Substitutions in a nanobody designed against a LytTR family transcriptional regulator

The target was a LytTR family transcriptional regulator from Clostridia: MSKIYGSHSDFETKLLCRDEFIKVHRSYIVNMSYIQELGSKELLTYARQKVPISRLLSGQVRDAYMQYLFVEKGMV

Starting nanobody, numbered sequentially along the chain: QVQLQESGGGLVQPGGSLRLSCTASESFSNFIFMGWYRQISGKERELVARIDFRTNRLDYSDSVKGRFTITRDNTKNTVYLQMNSLKRGDTAVYYCNALRDRGDTLRFIWGQGTQVTVSS

The two are predicted to dock like this:
Amino acid sequence: MSKIYGSHSDFETKLLCRDEFIKVHRSYIVNMSYIQELGSKELLTYARQKVPISRLLSGQVRDAYMQYLFVEKGMV
Amino acid sequence: QVQLQESGGGLVQPGGSLRLSCTASESFSNFIFMGWYRQISGKERELVARIDFRTNRLDYSDSVKGRFTITRDNTKNTVYLQMNSLKRGDTAVYYCNALRDRGDTLRFIWGQGTQVTVSS
Repeated sequence: MSKIYGSHSDFETKLLCRDEFIKVHRSYIVNMSYIQELGSKELLTYARQKVPISRLLSGQVRDAYMQYLFVEKGMV
Repeated sequence: QVQLQESGGGLVQPGGSLRLSCTASESFSNFIFMGWYRQISGKERELVARIDFRTNRLDYSDSVKGRFTITRDNTKNTVYLQMNSLKRGDTAVYYCNALRDRGDTLRFIWGQGTQVTVSS
């Protein structure tokens, strides 16, 4: 399963229907199980990739990540 | 850099007990939760037990409810997993895990793992 996708892909609608994916930037969708560190302006993946987070989405992303970790599972 | 150190794994007979320990290199004041995952050979890591430090709620997977108990000792920065009535299916590498919040950054931290083997 891919970890990071461009948000302009034909896959965007299919990815966002799944619980583990979240749009973090106009250009990026991320699998939340792949996130090692979540900051306000960027996140770090377990593969040491930095992905920017849109300013307008920052609060939503943090809330969704916390909900993902507590409600569904804390998978890595 | 925060580290988690597991101990207490080993070989035990079915029906036996083990107590795992996980010590953090700092106090729990920056942690949102701490707990245990396991990886059964050939499978993905799964949640076993977790303490939510904000609410004091405990979560257990269905497969371990009634058999495993998670507890903590804040003075030693340590969480424990008491594993009773162990079954062969509990054989796995057990990983300590924590979610650390330092204000604007959330970080998911893992220990190196400790092997638990349930076998006669």

All structures and effects on binding were predicted computationally rather than measured.

(1) The first design substituted D to Y at position 101, in CDR3, and was predicted to be deleterious. The aspartate had formed a salt bridge with target R62, whereas the uncharged tyrosine only grazed it, so the lost charge pairing was a likely cause. In CDR2, R50 and D52 also gave up some contacts around target L69 and F70. The starting nanobody remained the working design.

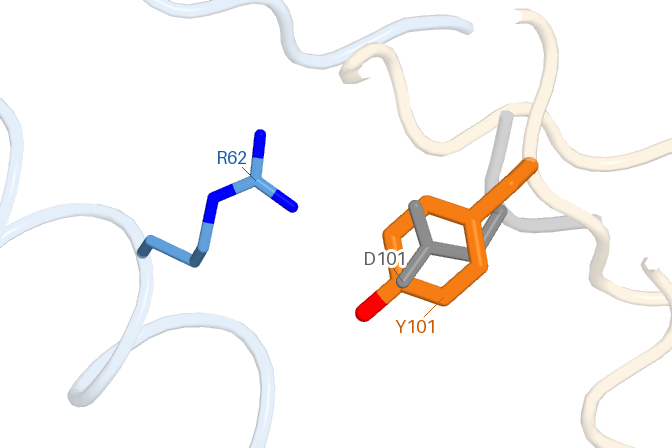
D to Y at position 101 beside target R62, with the old side chain in gray, the new one in orange and the target in blue. Each close-up shows one of several predicted models, with close polar atoms joined by dashes; the description keeps to bonds found in a majority of the models.

(2) Two CDR3 substitutions, T to N at position 105 and R to T at position 107, were together predicted to be neutral. T105 had rested against target E37, while N105 only brushed target E37, L38 and G39. T107 still touched E37 but lacked the arginine's salt bridge, suggesting that this charge pair was dispensable. Neither substitution was kept.

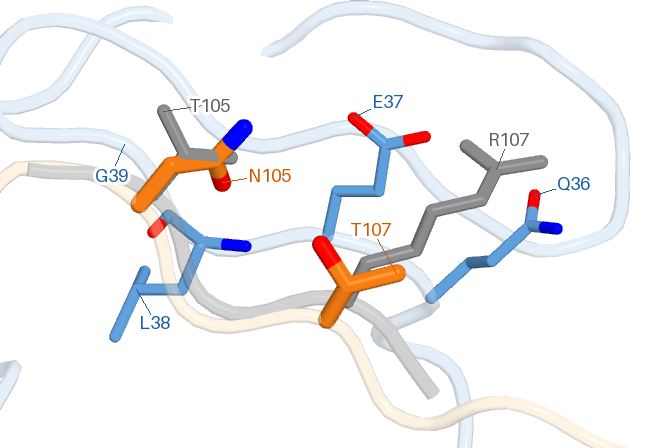
T to N at position 105 and R to T at position 107, with target Q36, E37, L38 and G39.

(3) Substituting I to L at position 32, in CDR1, was expected neither to help nor to hurt. Isoleucine had lain against M66 and F70 on a target helix, and leucine reached only M66. The neighboring binder residue, F33, lost contact with target L69. These hydrophobic contacts apparently tolerated some rearrangement, and the working design was unchanged.

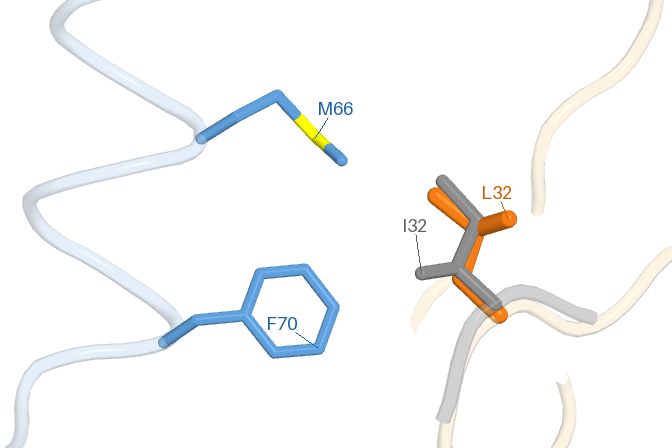
I to L at position 32, with target M66 and F70.

(4) The next design combined L to N at position 106 with F to M at position 108, both in CDR3, and was predicted to be strongly deleterious. L106 and F108 had made backbone-to-backbone hydrogen bonds with L38 and Q36, respectively, on a target strand. The leucine had also nestled among target L38, R62, Y65 and M66, and the phenylalanine had touched target L69. The variant could not be placed reliably on the target, so its contacts were unknown. A polar amide probably suited the leucine's largely nonpolar pocket poorly, although the two effects could not be separated. The design was discarded.

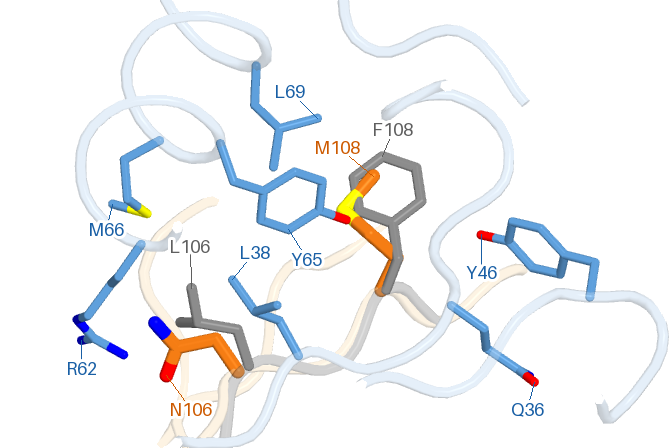
L to N at position 106 and F to M at position 108, overlaid on the earlier design's pose, with target Q36, L38, Y46, R62, Y65, M66 and L69.

(5) Pairing I to K at position 32 with F to N at position 108 was predicted to be beneficial. K32 stayed against target M66 but no longer reached target F70, which binder D52 also ceased to touch. N108 preserved the backbone hydrogen bond to target Q36 while giving up the ring's contact with target L69. These losses did not explain the improvement, and neither substitution could be credited alone, but an aromatic residue was evidently not required at position 108. This became the working design.

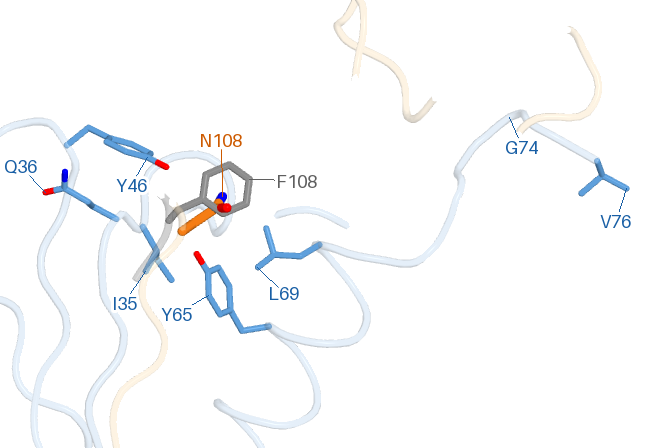
F to N at position 108, with target I35, Q36, Y46, Y65, L69, G74 and V76.

(6) F to L at position 33, made with L to V at position 106, was expected to hurt. L33 still met target F70, as the phenylalanine had. V106 kept the backbone bond to target L38, but within the pocket its shorter side chain reached only M66. Binder N108 gained a backbone hydrogen bond to target Y46, while R50 no longer lay against target F70 and D104 let go of target S40. An underfilled pocket was one plausible cause, and both substitutions were dropped.

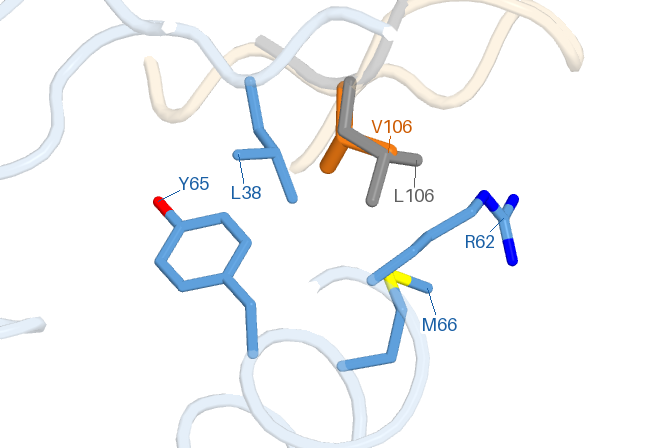
L to V at position 106, with target L38, R62, Y65 and M66.

(7) A design carrying F to D at position 33 and L to M at position 106 was predicted to be highly deleterious. No dependable binding arrangement emerged to compare with the contacts of F33 and L106. A carboxylate beside the nonpolar ring of target F70 may have been costly, as may a more flexible side chain in the leucine's pocket. The working design was retained.

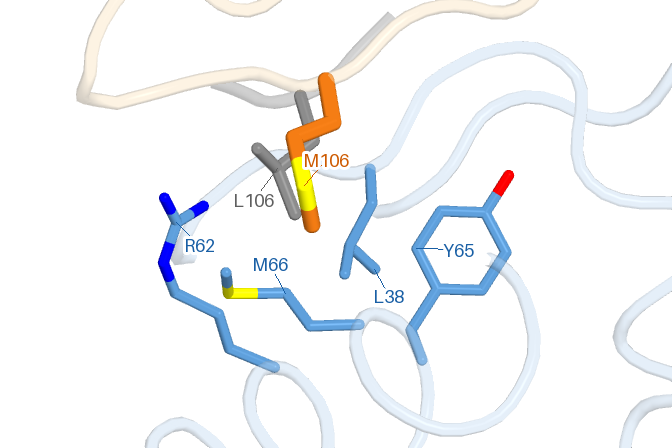
L to M at position 106, with target L38, R62, Y65 and M66.

(8) For T to V at position 105, the predicted effect was neutral. Valine, which has a methyl in place of threonine's hydroxyl, exchanged the contact with target E37 for glancing ones along target E37, L38 and G39. The hydroxyl therefore seemed to contribute little. Threonine was kept.

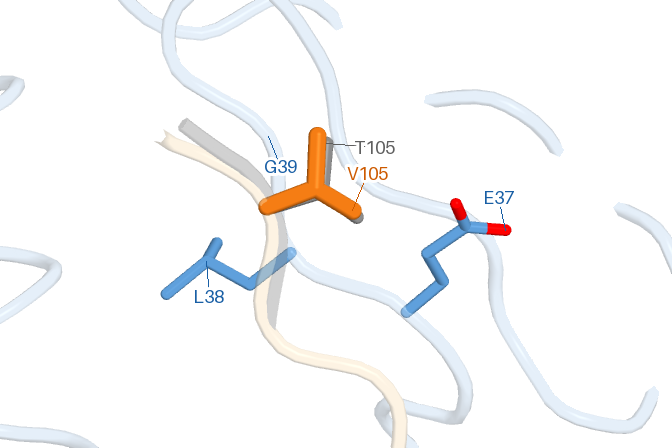
T to V at position 105, with target E37, L38 and G39.

(9) Together, F to V at position 33 and R to M at position 50 were expected to hurt considerably. Both original side chains had pressed against target F70, and R50 had also hydrogen-bonded to its backbone. In the variant the nanobody shifted, leaving V33 scarcely in reach of target F70 and K73 and placing M50 against target K73 and M75. Binder D104 lost target S40, although N108 gained a backbone bond to target Y46. A loosened hold around F70 probably contributed, and the design was set aside.

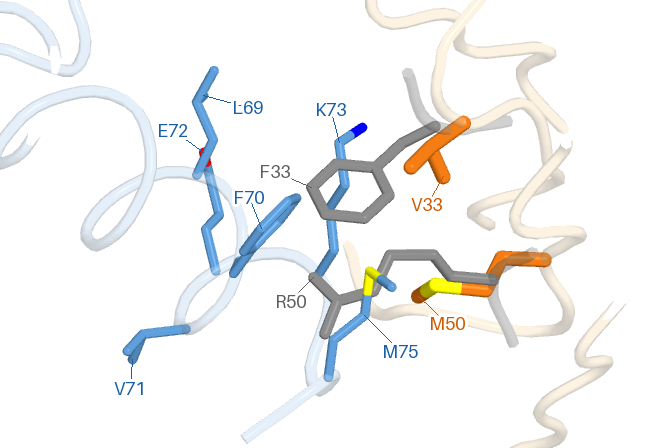
R to M at position 50 and F to V at position 33, with target L69, F70, V71, E72, K73 and M75.

(10) The combination of F to S at position 33 and D to P at position 104, in CDR3, was predicted to be strongly deleterious. S33 still touched target F70, but proline lost the aspartate's hydrogen bond to target S40 and only skimmed L38, G39 and S40. Binder R50 lost its bond to the target F70 backbone and L99 its contact with target M66, while N108 gained a hydrogen bond to target Y65. Either the reduced nonpolar surface at 33 or proline's constraint on the loop could have been responsible. Neither was carried forward.

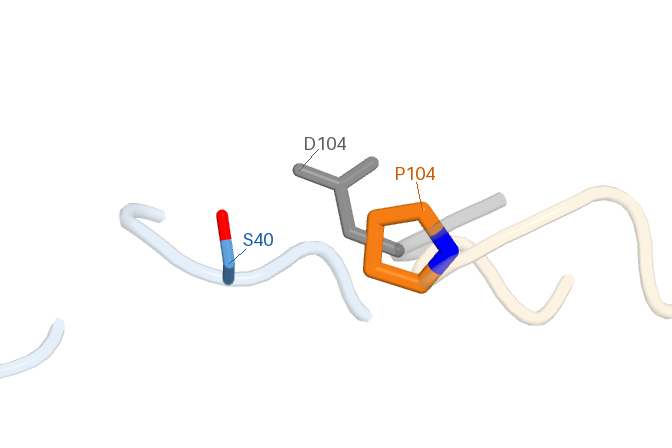
D to P at position 104, with target S40.

(11) Substituting R to Y at position 50 and L to P at position 106 was expected to hurt severely. The modelled complex was too uncertain for contacts to be assigned. Proline lacks a backbone amide hydrogen and might have disrupted the pairing with target L38, while tyrosine might not have reproduced the arginine's bond to the target F70 backbone. The working design stayed as it was.

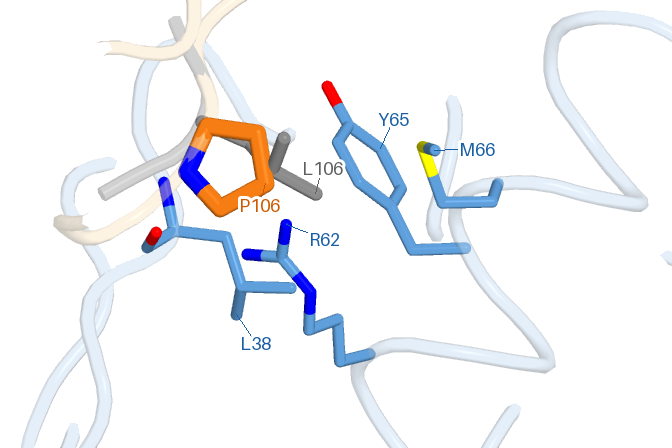
L to P at position 106, overlaid on the earlier design's pose, with target L38, R62, Y65 and M66.

(12) On its own, L to I at position 106 was predicted to be deleterious. Isoleucine kept the backbone bond to target L38 and touched the same pocket residues, but binder D104 lost its hydrogen bond and contact with target S40. The pocket contacts did not explain the result, though branching closer to the backbone may have fitted less well. Leucine was retained.

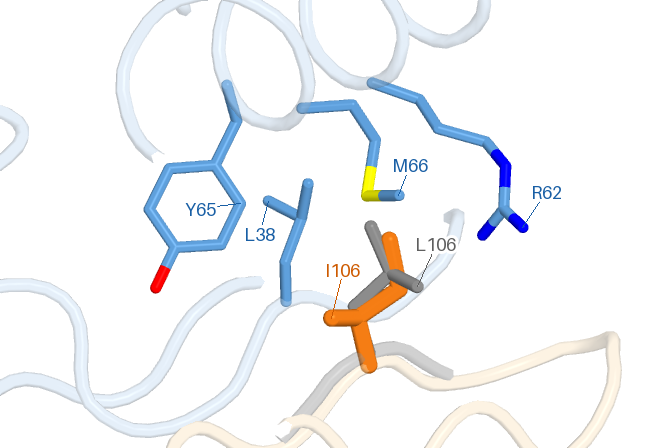
L to I at position 106, with target L38, R62, Y65 and M66.

(13) The single substitution D to G at position 104 was expected to help. The aspartate's interactions with target S40 gave way to a hydrogen bond between the glycine backbone and target R62. Glycine's flexibility plausibly let the loop turn toward the arginine, apparently outweighing a new close approach between the positive charges of binder K32 and target R62. This was adopted as the working design.

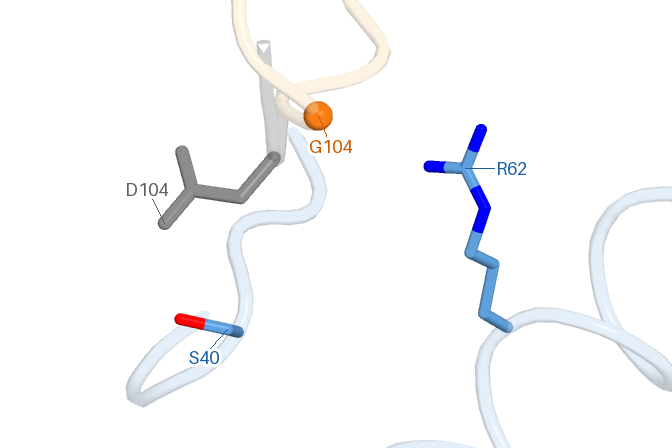
D to G at position 104, with target S40 and R62.

(14) A design with D to N at position 101 and T to I at position 105 was predicted to be deleterious. The salt bridge to target R62 became a hydrogen bond, while I105 touched target E37 as threonine had. Binder K32 no longer sat close to R62, but any relief was insufficient. Because other substitutions at 105 had been tolerated and tyrosine at 101 had not, the lost negative charge was the likelier cause. The pair was not kept.

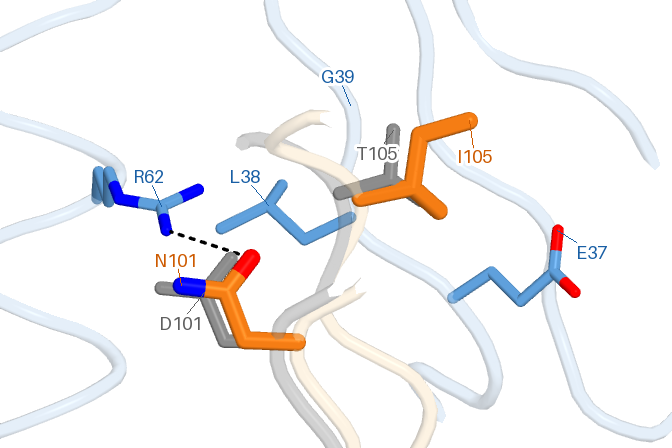
T to I at position 105 and D to N at position 101, with target E37, L38, G39 and R62.

(15) L to F at position 106 was expected to hurt. Phenylalanine retained the backbone bond and all of the leucine's pocket neighbors. Farther away, binder R50 lost its hydrogen bond to the target F70 backbone, binder R57 came to rest on F70, and K32 was no longer near target R62. The larger ring may have altered how the nanobody was seated, and leucine again stayed.

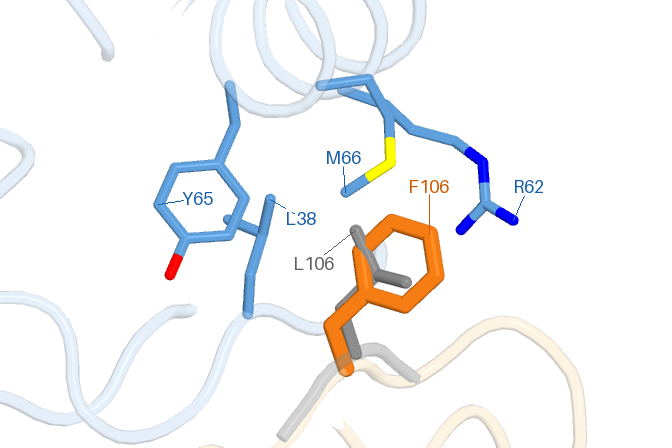
L to F at position 106, with target L38, R62, Y65 and M66.

(16) K to I at position 32, combined with R to Y at position 100 in CDR3, was predicted to be beneficial. The restored isoleucine kept target M66, regained target F70 and removed a positive charge from beside target R62. Neither arginine nor tyrosine at 100 made a persistent contact with the target. Position 32 thus offered the more direct explanation, although an indirect effect of Y100 could not be excluded. Both substitutions were kept.

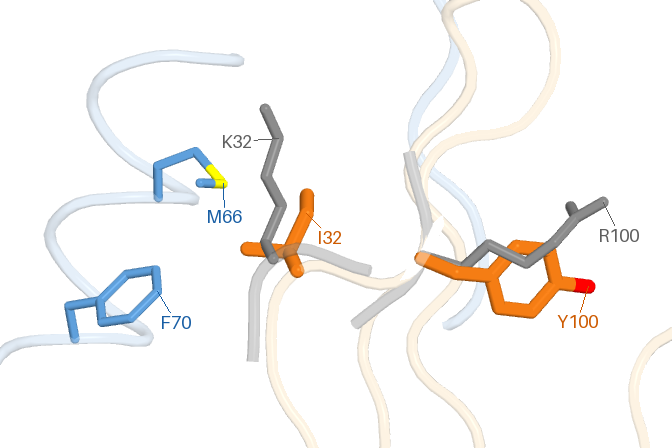
K to I at position 32 and R to Y at position 100, with target M66 and F70.

Design 16 was the best overall, with a confidently modelled interface and a large predicted improvement over the starting nanobody. Its net substitutions were R to Y at position 100, D to G at position 104 and F to N at position 108.

Final sequence: QVQLQESGGGLVQPGGSLRLSCTASESFSNFIFMGWYRQISGKERELVARIDFRTNRLDYSDSVKGRFTITRDNTKNTVYLQMNSLKRGDTAVYYCNALYDRGGTLRNIWGQGTQVTVSS

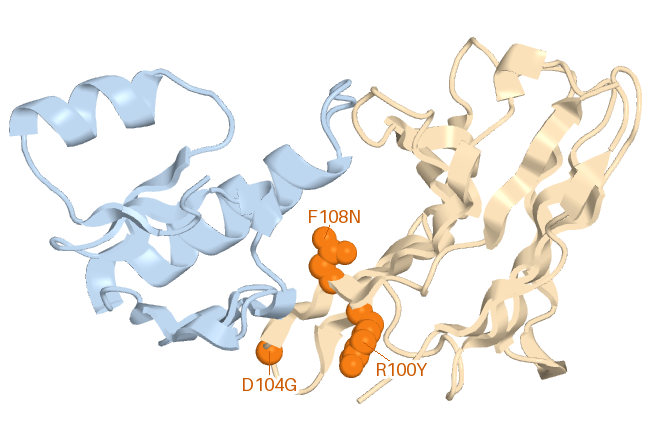
The final complex, with the target in pale blue, the nanobody in pale orange and the side chains that differ from the start as orange spheres.

Overall, the predictions favored a binder whose CDR3 backbone paired with target Q36 and L38, with leucine at 106 filling the pocket formed by target L38, R62, Y65 and M66. Target R62 was best met by a negative charge at 101 and glycine at 104. The hydrophobic helical surface of target M66, L69 and F70 suited nonpolar side chains at binder positions 32, 33 and 99, with R50 hydrogen-bonding to the target backbone there. Position 108 accepted a polar residue, and in the final model N108 bonded to target Y65 and, like framework W110, to target Y46. Positions 105 and 107 appeared more permissive.

The predictions disfavored removing the charge at 101 or replacing L106, even with isoleucine or phenylalanine. Every design that replaced F33 or R50, or put proline in CDR3, also fared worse, although those substitutions were only tested in pairs.